The target was the nucleotidyltransferase domain protein from Lentisphaerae bacterium ADurb.BinA184.

Target sequence: MSQMLNERDIQEIVRRIVEVADPERIILFGSYANGTATEDSDVDLLVVTEALVGPREETVRVRRALDPFRVGFDLILCSTEDFEVRRQAKWHIVYEADKTGRLLYDRRGIQPTGAQRVA

Starting nanobody, numbered sequentially: QVQLVETGGGLVQAGGSLRLSCVASGGTSSIRMVGWFRQAPGKERDFVAGISWKYGSAYYQDSVKGRFTISRDNAKNTVYLQMNSLKPEDTAVYYCKADVLRRDRGYPIYDVWGRGTLVTVSS

Here is the predicted structure of the unmutated complex.
Amino acid sequence: MSQMLNERDIQEIVRRIVEVADPERIILFGSYANGTATEDSDVDLLVVTEALVGPREETVRVRRALDPFRVGFDLILCSTEDFEVRRQAKWHIVYEADKTGRLLYDRRGIQPTGAQRVA
Amino acid sequence: QVQLVETGGGLVQAGGSLRLSCVASGGTSSIRMVGWFRQAPGKERDFVAGISWKYGSAYYQDSVKGRFTISRDNAKNTVYLQMNSLKPEDTAVYYCKADVLRRDRGYPIYDVWGRGTLVTVSS
Repeated sequence: MSQMLNERDIQEIVRRIVEVADPERIILFGSYANGTATEDSDVDLLVVTEALVGPREETVRVRRALDPFRVGFDLILCSTEDFEVRRQAKWHIVYEADKTGRLLYDRRGIQPTGAQRVA
Repeated sequence: QVQLVETGGGLVQAGGSLRLSCVASGGTSSIRMVGWFRQAPGKERDFVAGISWKYGSAYYQDSVKGRFTISRDNAKNTVYLQMNSLKPEDTAVYYCKADVLRRDRGYPIYDVWGRGTLVTVSS
């Protein structure tokens, strides 16, 4: 049986991605971000890295770090440069993720919007 | 490979309506966003409307908001643009574009464009 992820799971996902990819930003979007997730829902994540030299290799590393979670992940990786350009483009999935998503992690320490602090 | 084909363009009088269709084929599960763009002669290609393939969120350029409606039919892998209250300034070639995620190729997102369909709005 598939299980829905809870907030503890989401924080562990963030920790694992940070460990292997050292991203600038992680954004959760889609059904988990808007509260409509079911047991069959994928987890939609945008992972922004300052430089994305080997996108295939980076994606594999992130997926491998997330294997213990028995859910589907829809991972989008992009560079900071691509993110800044594409977040202005209403026709791009990065725009949707930025506009409707929940910021899970920001390297600069900016508090994620809508998140409660956890010590 | 994802391919997009637009249909539904034509000549219509001001105040009239047209419905454009964009039929997607070839790996459609990889599509994330689909949008309509238009290009009038001598002008840049401008965004008109977009829809999330997966979630159905719709986005519109201000100049068409309230007149145009973008929608999706999952069974037909088709995105529609319903254009009402058309004006001569809506005259353009309309292009369909998709964001495609290719996680198995090491480059996560790229654009696919259709060939376009001409819409002419006469006064």

All structures and changes in binding described here were predicted by a computational model, not measured.

## Trial 1: Arg32 and Tyr55

Arg32→His with Tyr55→Ser caused a large decrease in predicted affinity. In the template, the best design so far, Arg32 of CDR1 formed a salt bridge with target Asp74 and lay against Ile93. Tyr55 of CDR2 touched target Gly30 and hydrogen-bonded to Asp44. The variant could not be placed reliably, perhaps because the shorter side chains fell short of these aspartates.

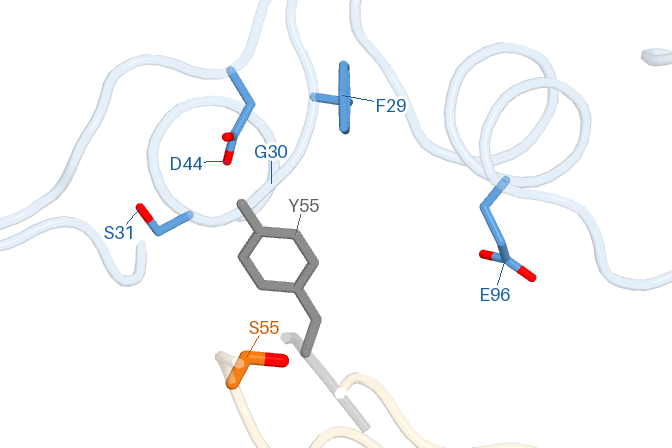
Tyr55→Ser near Gly30 and Asp44, with the old side chain gray, the new one orange and target residues blue. The close-ups each come from a single predicted structure, whose polar contacts are dashed; only those that persist from model to model count as bonds in the text.

## Trial 2: Arg32 and Gly106

Predicted affinity decreased sharply with Arg32→Asn and Gly106→Ser. No dependable pose emerged. Neutral asparagine could not reproduce the salt bridge to target Asp74, while Gly106 of CDR3 had only grazed target Pro55 and Arg56.

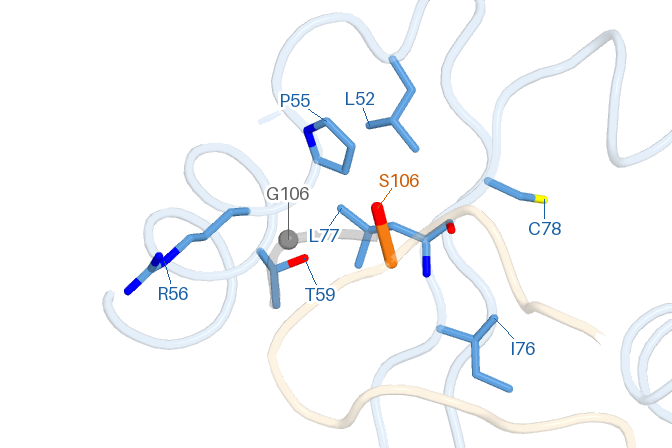
Gly106→Ser, laid onto the template's pose, near target Pro55, Arg56 and Thr59.

## Trial 3: Arg32 and Gly106

Arg32→Tyr and Gly106→His also decreased predicted affinity greatly. The binding mode was again unresolved. Tyrosine supplied bulk without the charge that complemented target Asp74, although the larger residue at 106 may have contributed.

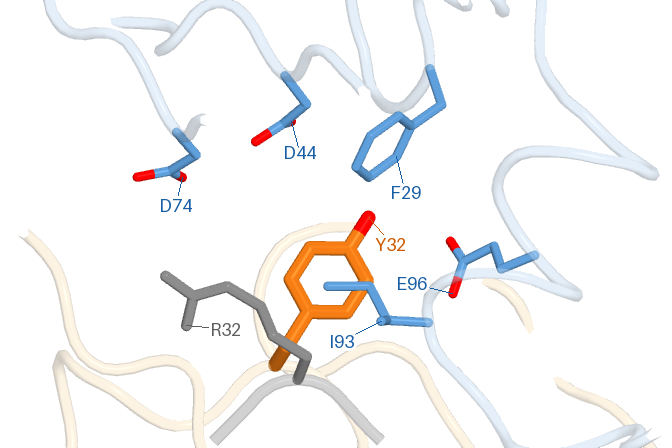
Arg32→Tyr near target Asp74 and Ile93.

## Trial 4: Lys54 and Tyr55

With Lys54→Val and Tyr55→Phe in CDR2, predicted affinity decreased steeply. Lys54 had formed salt bridges with target Asp44 and Asp74, and phenylalanine lacked the hydroxyl that Tyr55 could offer Asp44. The pose was uncertain, but this acidic patch plausibly needed polar partners.

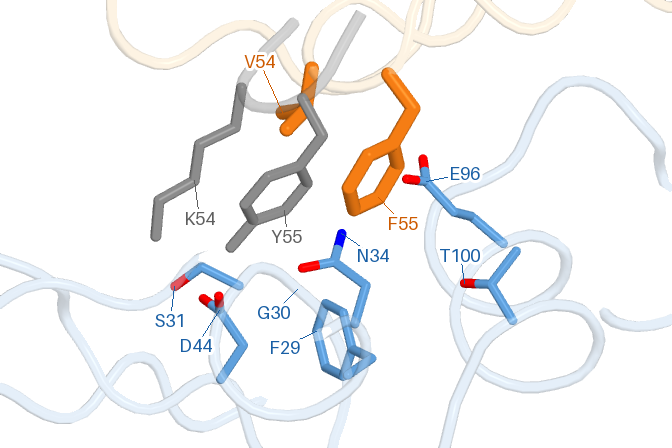
Lys54→Val and Tyr55→Phe near target Gly30 and Asp44.

## Trial 5: Met33 and Tyr59

Met33→Thr and Tyr59→Phe brought a large decrease in predicted affinity. Met33 of CDR1 had rested against target Trp91, His92, Ile93 and Glu96. Tyr59 of CDR2 had touched target Lys90 and Tyr95 and hydrogen-bonded to Glu96. Without a reliable pose, either the shortened side chain or the missing hydroxyl could have been responsible.

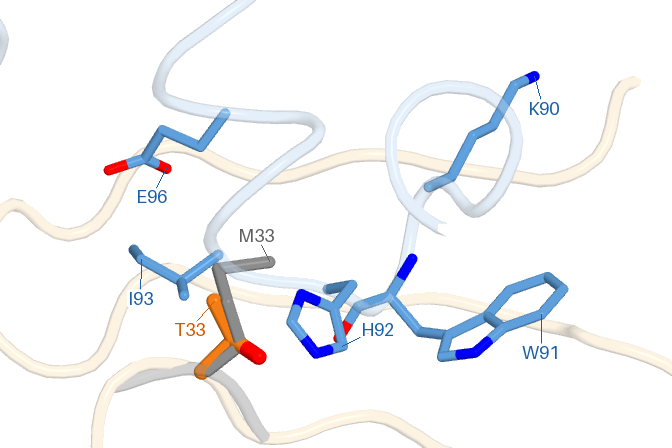
Met33→Thr, laid onto the template's pose, near target Trp91, His92 and Ile93.

## Trial 6: Leu101 and Pro108

Predicted affinity decreased greatly after Leu101→His and Pro108→Ile in CDR3. Leu101 had leaned on target Ile76, whereas Pro108 only brushed Pro55 and Leu77. Polar histidine may have suited that hydrophobic surface poorly, but no trustworthy pose was available to show it.

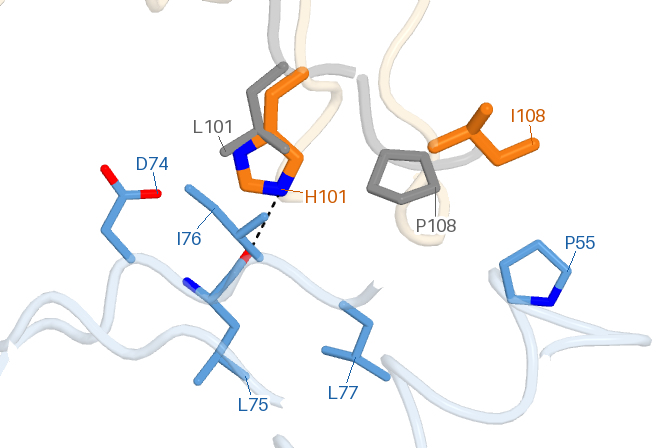
Leu101→His and Pro108→Ile near target Ile76 and Leu77.

## Trial 7: Met33 and Tyr107

Met33→Tyr with Tyr107→Glu decreased predicted affinity. The variant's placement was uncertain. Tyr107 of CDR3 had made only marginal contact with target Pro55 and Asp82. A rigid ring, like threonine earlier, may have fitted beside target His92 less well than flexible methionine.

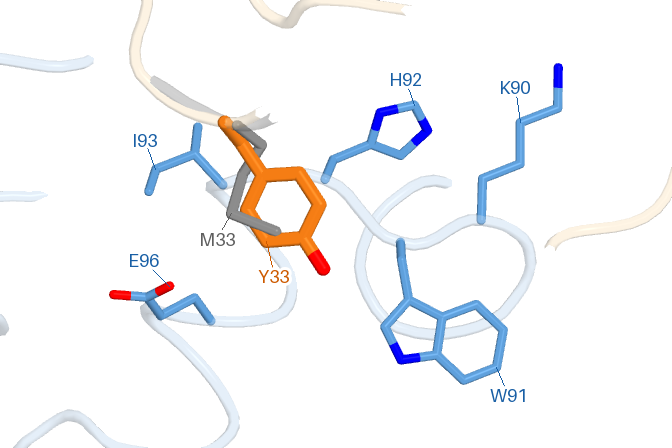
Met33→Tyr near target Trp91, His92 and Ile93.

## Trial 8: Ser52 and Ile109

Ser52→Asn with Ile109→Leu increased predicted affinity. In CDR2, Asn52 kept serine's hydrogen bond to target Glu96 and also packed against it. That glutamate gained a hydrogen bond from binder Ser57 and contact with Tyr59. In CDR3, Leu109 retained target Ile76 and exchanged His92 for Ile93, although binder Leu101 lost Ile76. A fuller polar network or a better hydrophobic fit could explain the gain. Both mutations entered the template.

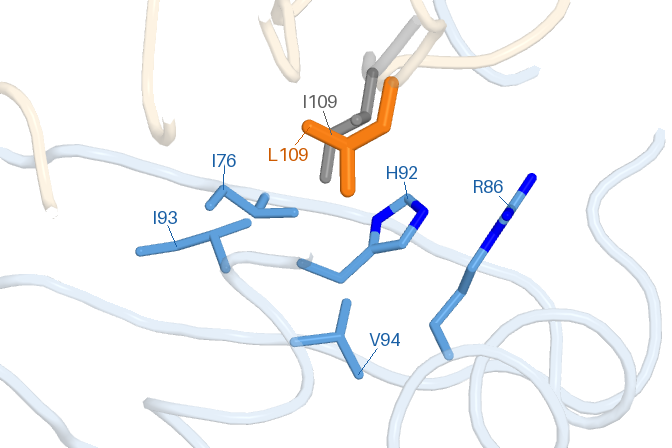
Ile109→Leu near target Ile76, His92 and Ile93.

## Trial 9: Tyr55 and Asp104

The pair Tyr55→Arg and Asp104→Gly decreased predicted affinity. Arg55 formed salt bridges with target Asp44 and Glu96 but lost tyrosine's packing against Ser31 and Asp44. In CDR3, Gly104 gave up a faint contact with target Arg56. Added charge apparently did not make up for the lost ring, the altered loop, or both.

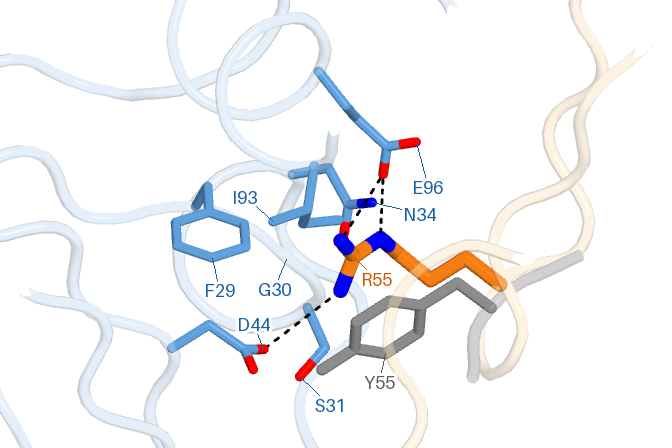
Tyr55→Arg near target Gly30, Asp44 and Glu96.

## Trial 10: Tyr107 and Pro108

Predicted affinity increased with Tyr107→Ser and Pro108→Val. Whereas tyrosine had skimmed target Pro55, Ser107 hydrogen-bonded to Arg63 and the Leu75 backbone, and paired its own backbone with that of Leu77. Val108 lay against target Leu77 instead of proline's partners Leu52 and Pro55, and binder Leu101 regained Ile76. The mutations together probably let CDR3 align with the target's strand, and both were carried forward.

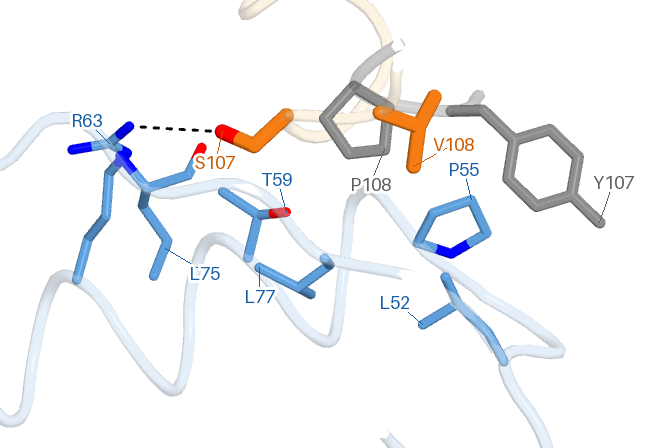
Tyr107→Ser and Pro108→Val near target Arg63, Leu75 and Leu77, with the old binder laid onto the new pose.

## Trial 11: Arg32 and Ser107

A large decrease in predicted affinity followed Arg32→Tyr and Ser107→Tyr. Tyr32 touched target Phe29, Ile76 and Ile93 but lost the Asp74 salt bridge. Tyr107 kept the backbone pairing with target Leu77, trading serine's other hydrogen bonds for packing against Thr59, Arg63 and Leu75. Framework Tyr60 also lost its backbone hydrogen bond to target Lys90. Extra packing seemed a poor substitute for the charge at 32.

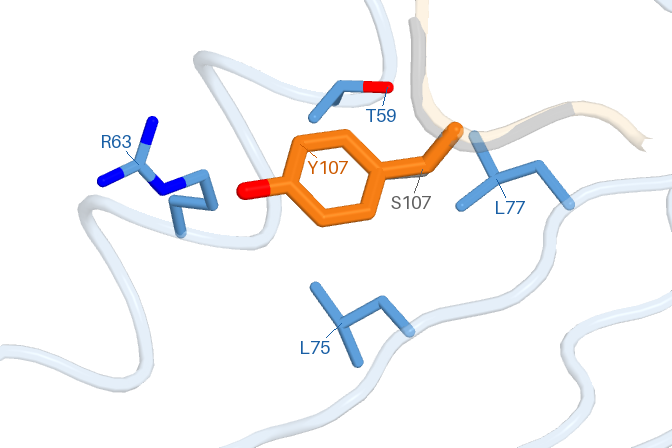
Ser107→Tyr near target Thr59, Arg63, Leu75 and Leu77.

## Trial 12: Tyr55 and Ser107

Tyr55→Gly with Ser107→Tyr decreased predicted affinity. Glycine made no lasting contact where tyrosine had covered target Gly30 and Ser31 and hydrogen-bonded to Asp44 and the Ser31 backbone. Tyr107 retained hydrogen bonds to target Arg63 and Leu77, and binder Asp99 and Asp111 gained polar contacts with target His92 and Arg86, respectively. The emptied site at 55 was the likelier cause.

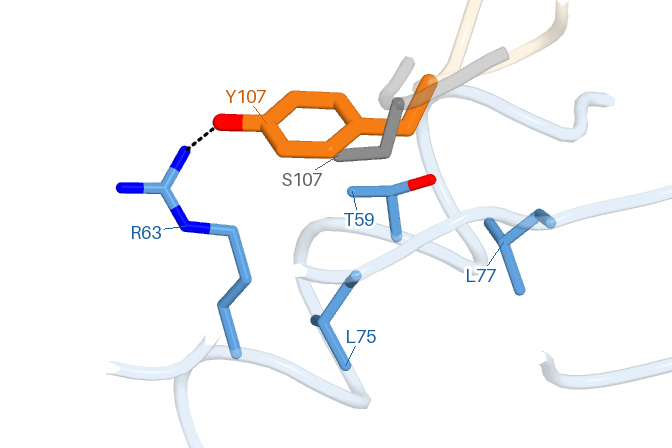
Ser107→Tyr beside target Arg63 and Leu77.

## Trial 13: Asp99 and Ser107

Asp99→Leu and Ser107→Tyr left predicted affinity essentially unchanged. In CDR3, Leu99 replaced a hydrogen bond to the target Ile93 backbone with packing against Trp91 and His92. Tyr107 still paired with target Leu77. Binder Lys54 and Asp62 gained salt bridges to target Asp42 and Lys90, respectively, while Leu109 lost Ile93. Unless these changes masked a cost, tyrosine at 107 was tolerable, pointing to its partner mutations in the preceding two trials. The template was retained.

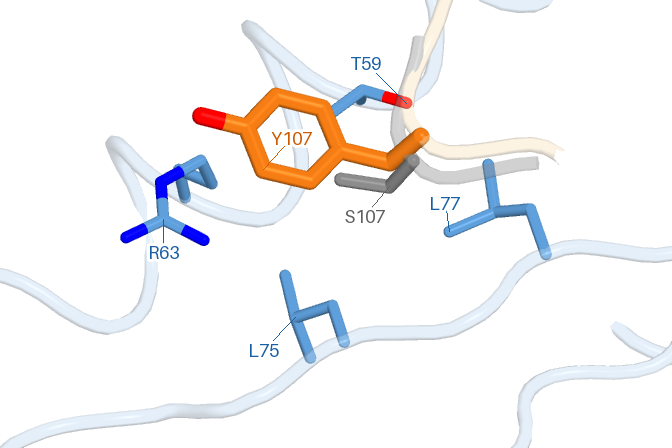
Ser107→Tyr near target Thr59, Arg63 and Leu77.

## Trial 14: Ser107 and Leu109

Predicted affinity decreased with Ser107→Lys and Leu109→Trp. Lys107 lost all of serine's hydrogen bonds and merely grazed target Pro55, possibly repelled by Arg63. Trp109 kept leucine's contacts with target Ile76, Arg86 and Ile93 and added a hydrogen bond to Asp82. Contacts also shifted elsewhere, with binder Tyr55 releasing target Ser31. The lost strand pairing may have outweighed any gains.

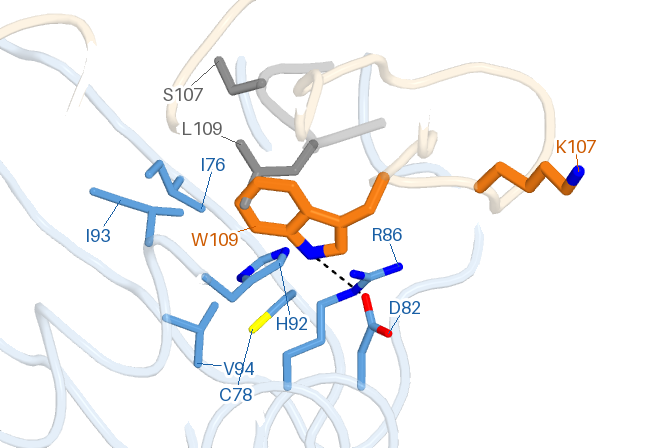
Leu109→Trp and Ser107→Lys, with target Ile76, Asp82, Arg86 and Ile93.

## Trial 15: Arg32 and Leu109

Arg32→His combined with Leu109→Asp decreased predicted affinity sharply. His32 still touched target Ile93 but no longer bridged to Asp74. Asp109 made no stable contact, consistent with a charge being unwelcome against target Ile76 and Ile93. Binder Asp99 and Ser107 lost hydrogen bonds too.

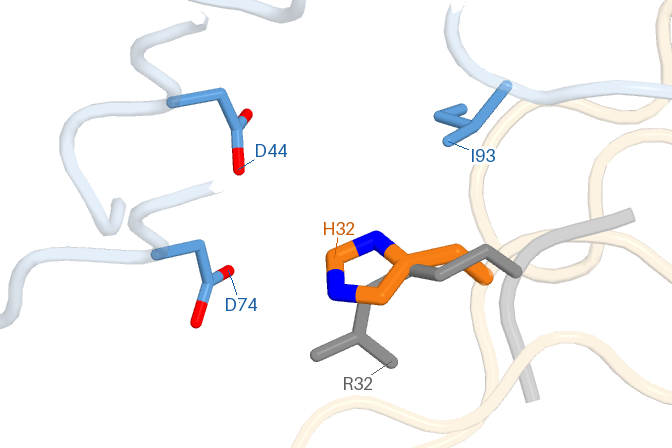
Arg32→His near target Asp74 and Ile93.

## Trial 16: Arg32 and Ser107

Arg32→Val and Ser107→Leu gave a decrease in predicted affinity. Val32 kept target Ile93 but forfeited the Asp74 salt bridge. Leu107 preserved the Leu77 backbone pairing and touched target Thr59 and Leu75 without serine's other hydrogen bonds. Binder Asp99 and Leu109 both lost target Ile93. The result again suggested that hydrophobic contact could not replace arginine's charge.

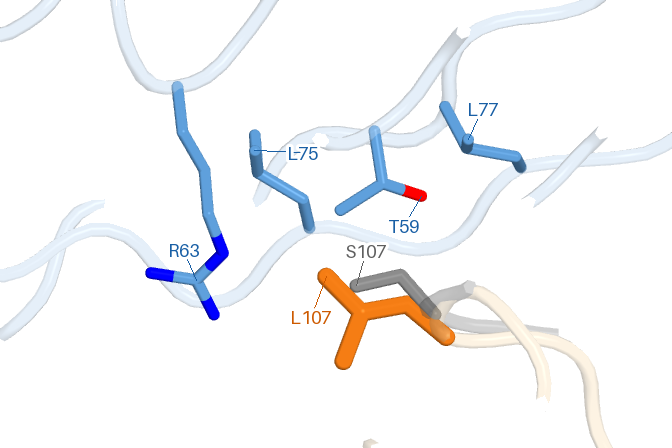
Ser107→Leu near target Thr59, Leu75 and Leu77.

## Trial 17: Asp104 and Leu109

With Asp104→Glu and Leu109→Tyr, predicted affinity decreased greatly. Glu104 preserved the backbone hydrogen bond to target Arg56. Tyr109 kept target Ile76 and Ile93 and exchanged Arg86 for His92, while binder Tyr59 lost Lys90. These modest shifts did not explain so large a decrease.

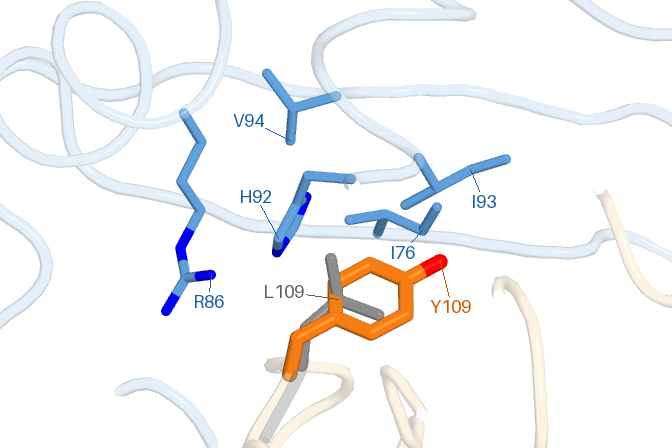
Leu109→Tyr near target Ile76, Arg86, His92 and Ile93.

## The final design and what the predictions favored

The best design came from trial 10 and carried Ser52→Asn, Tyr107→Ser, Pro108→Val and Ile109→Leu. Its predicted affinity was far above that of the starting nanobody, and its interface was modelled with moderate confidence.

Final sequence: QVQLVETGGGLVQAGGSLRLSCVASGGTSSIRMVGWFRQAPGKERDFVAGINWKYGSAYYQDSVKGRFTISRDNAKNTVYLQMNSLKPEDTAVYYCKADVLRRDRGSVLYDVWGRGTLVTVSS

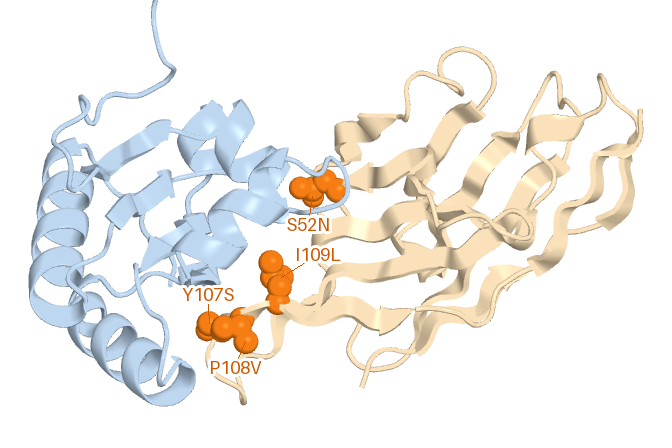
The final complex, with the target pale blue, the binder pale orange and the mutated side chains as orange spheres.

Because mutations came in pairs, individual preferences remained inferences. The predictions favored long, positive side chains facing the target's acidic patch, with Arg32 at Asp74 and Lys54 at Asp44, alongside the ring and hydroxyl of Tyr55. Around target Glu96 they favored hydrogen-bond donors, namely Asn52, Ser57 and Tyr59. Binder Met33 covered target His92 and Ile93, while framework Phe37 and Phe47 met Trp91.

In CDR3, the predictions favored backbone pairing with target Leu77, a small polar residue at 107 (though tyrosine could be tolerated), and aliphatic Leu101, Val108 and Leu109 against target Ile76, Leu77 and Ile93. They argued against lysine at 107, charged or aromatic residues at 109, and replacing Met33, Tyr55 or, most consistently, Arg32.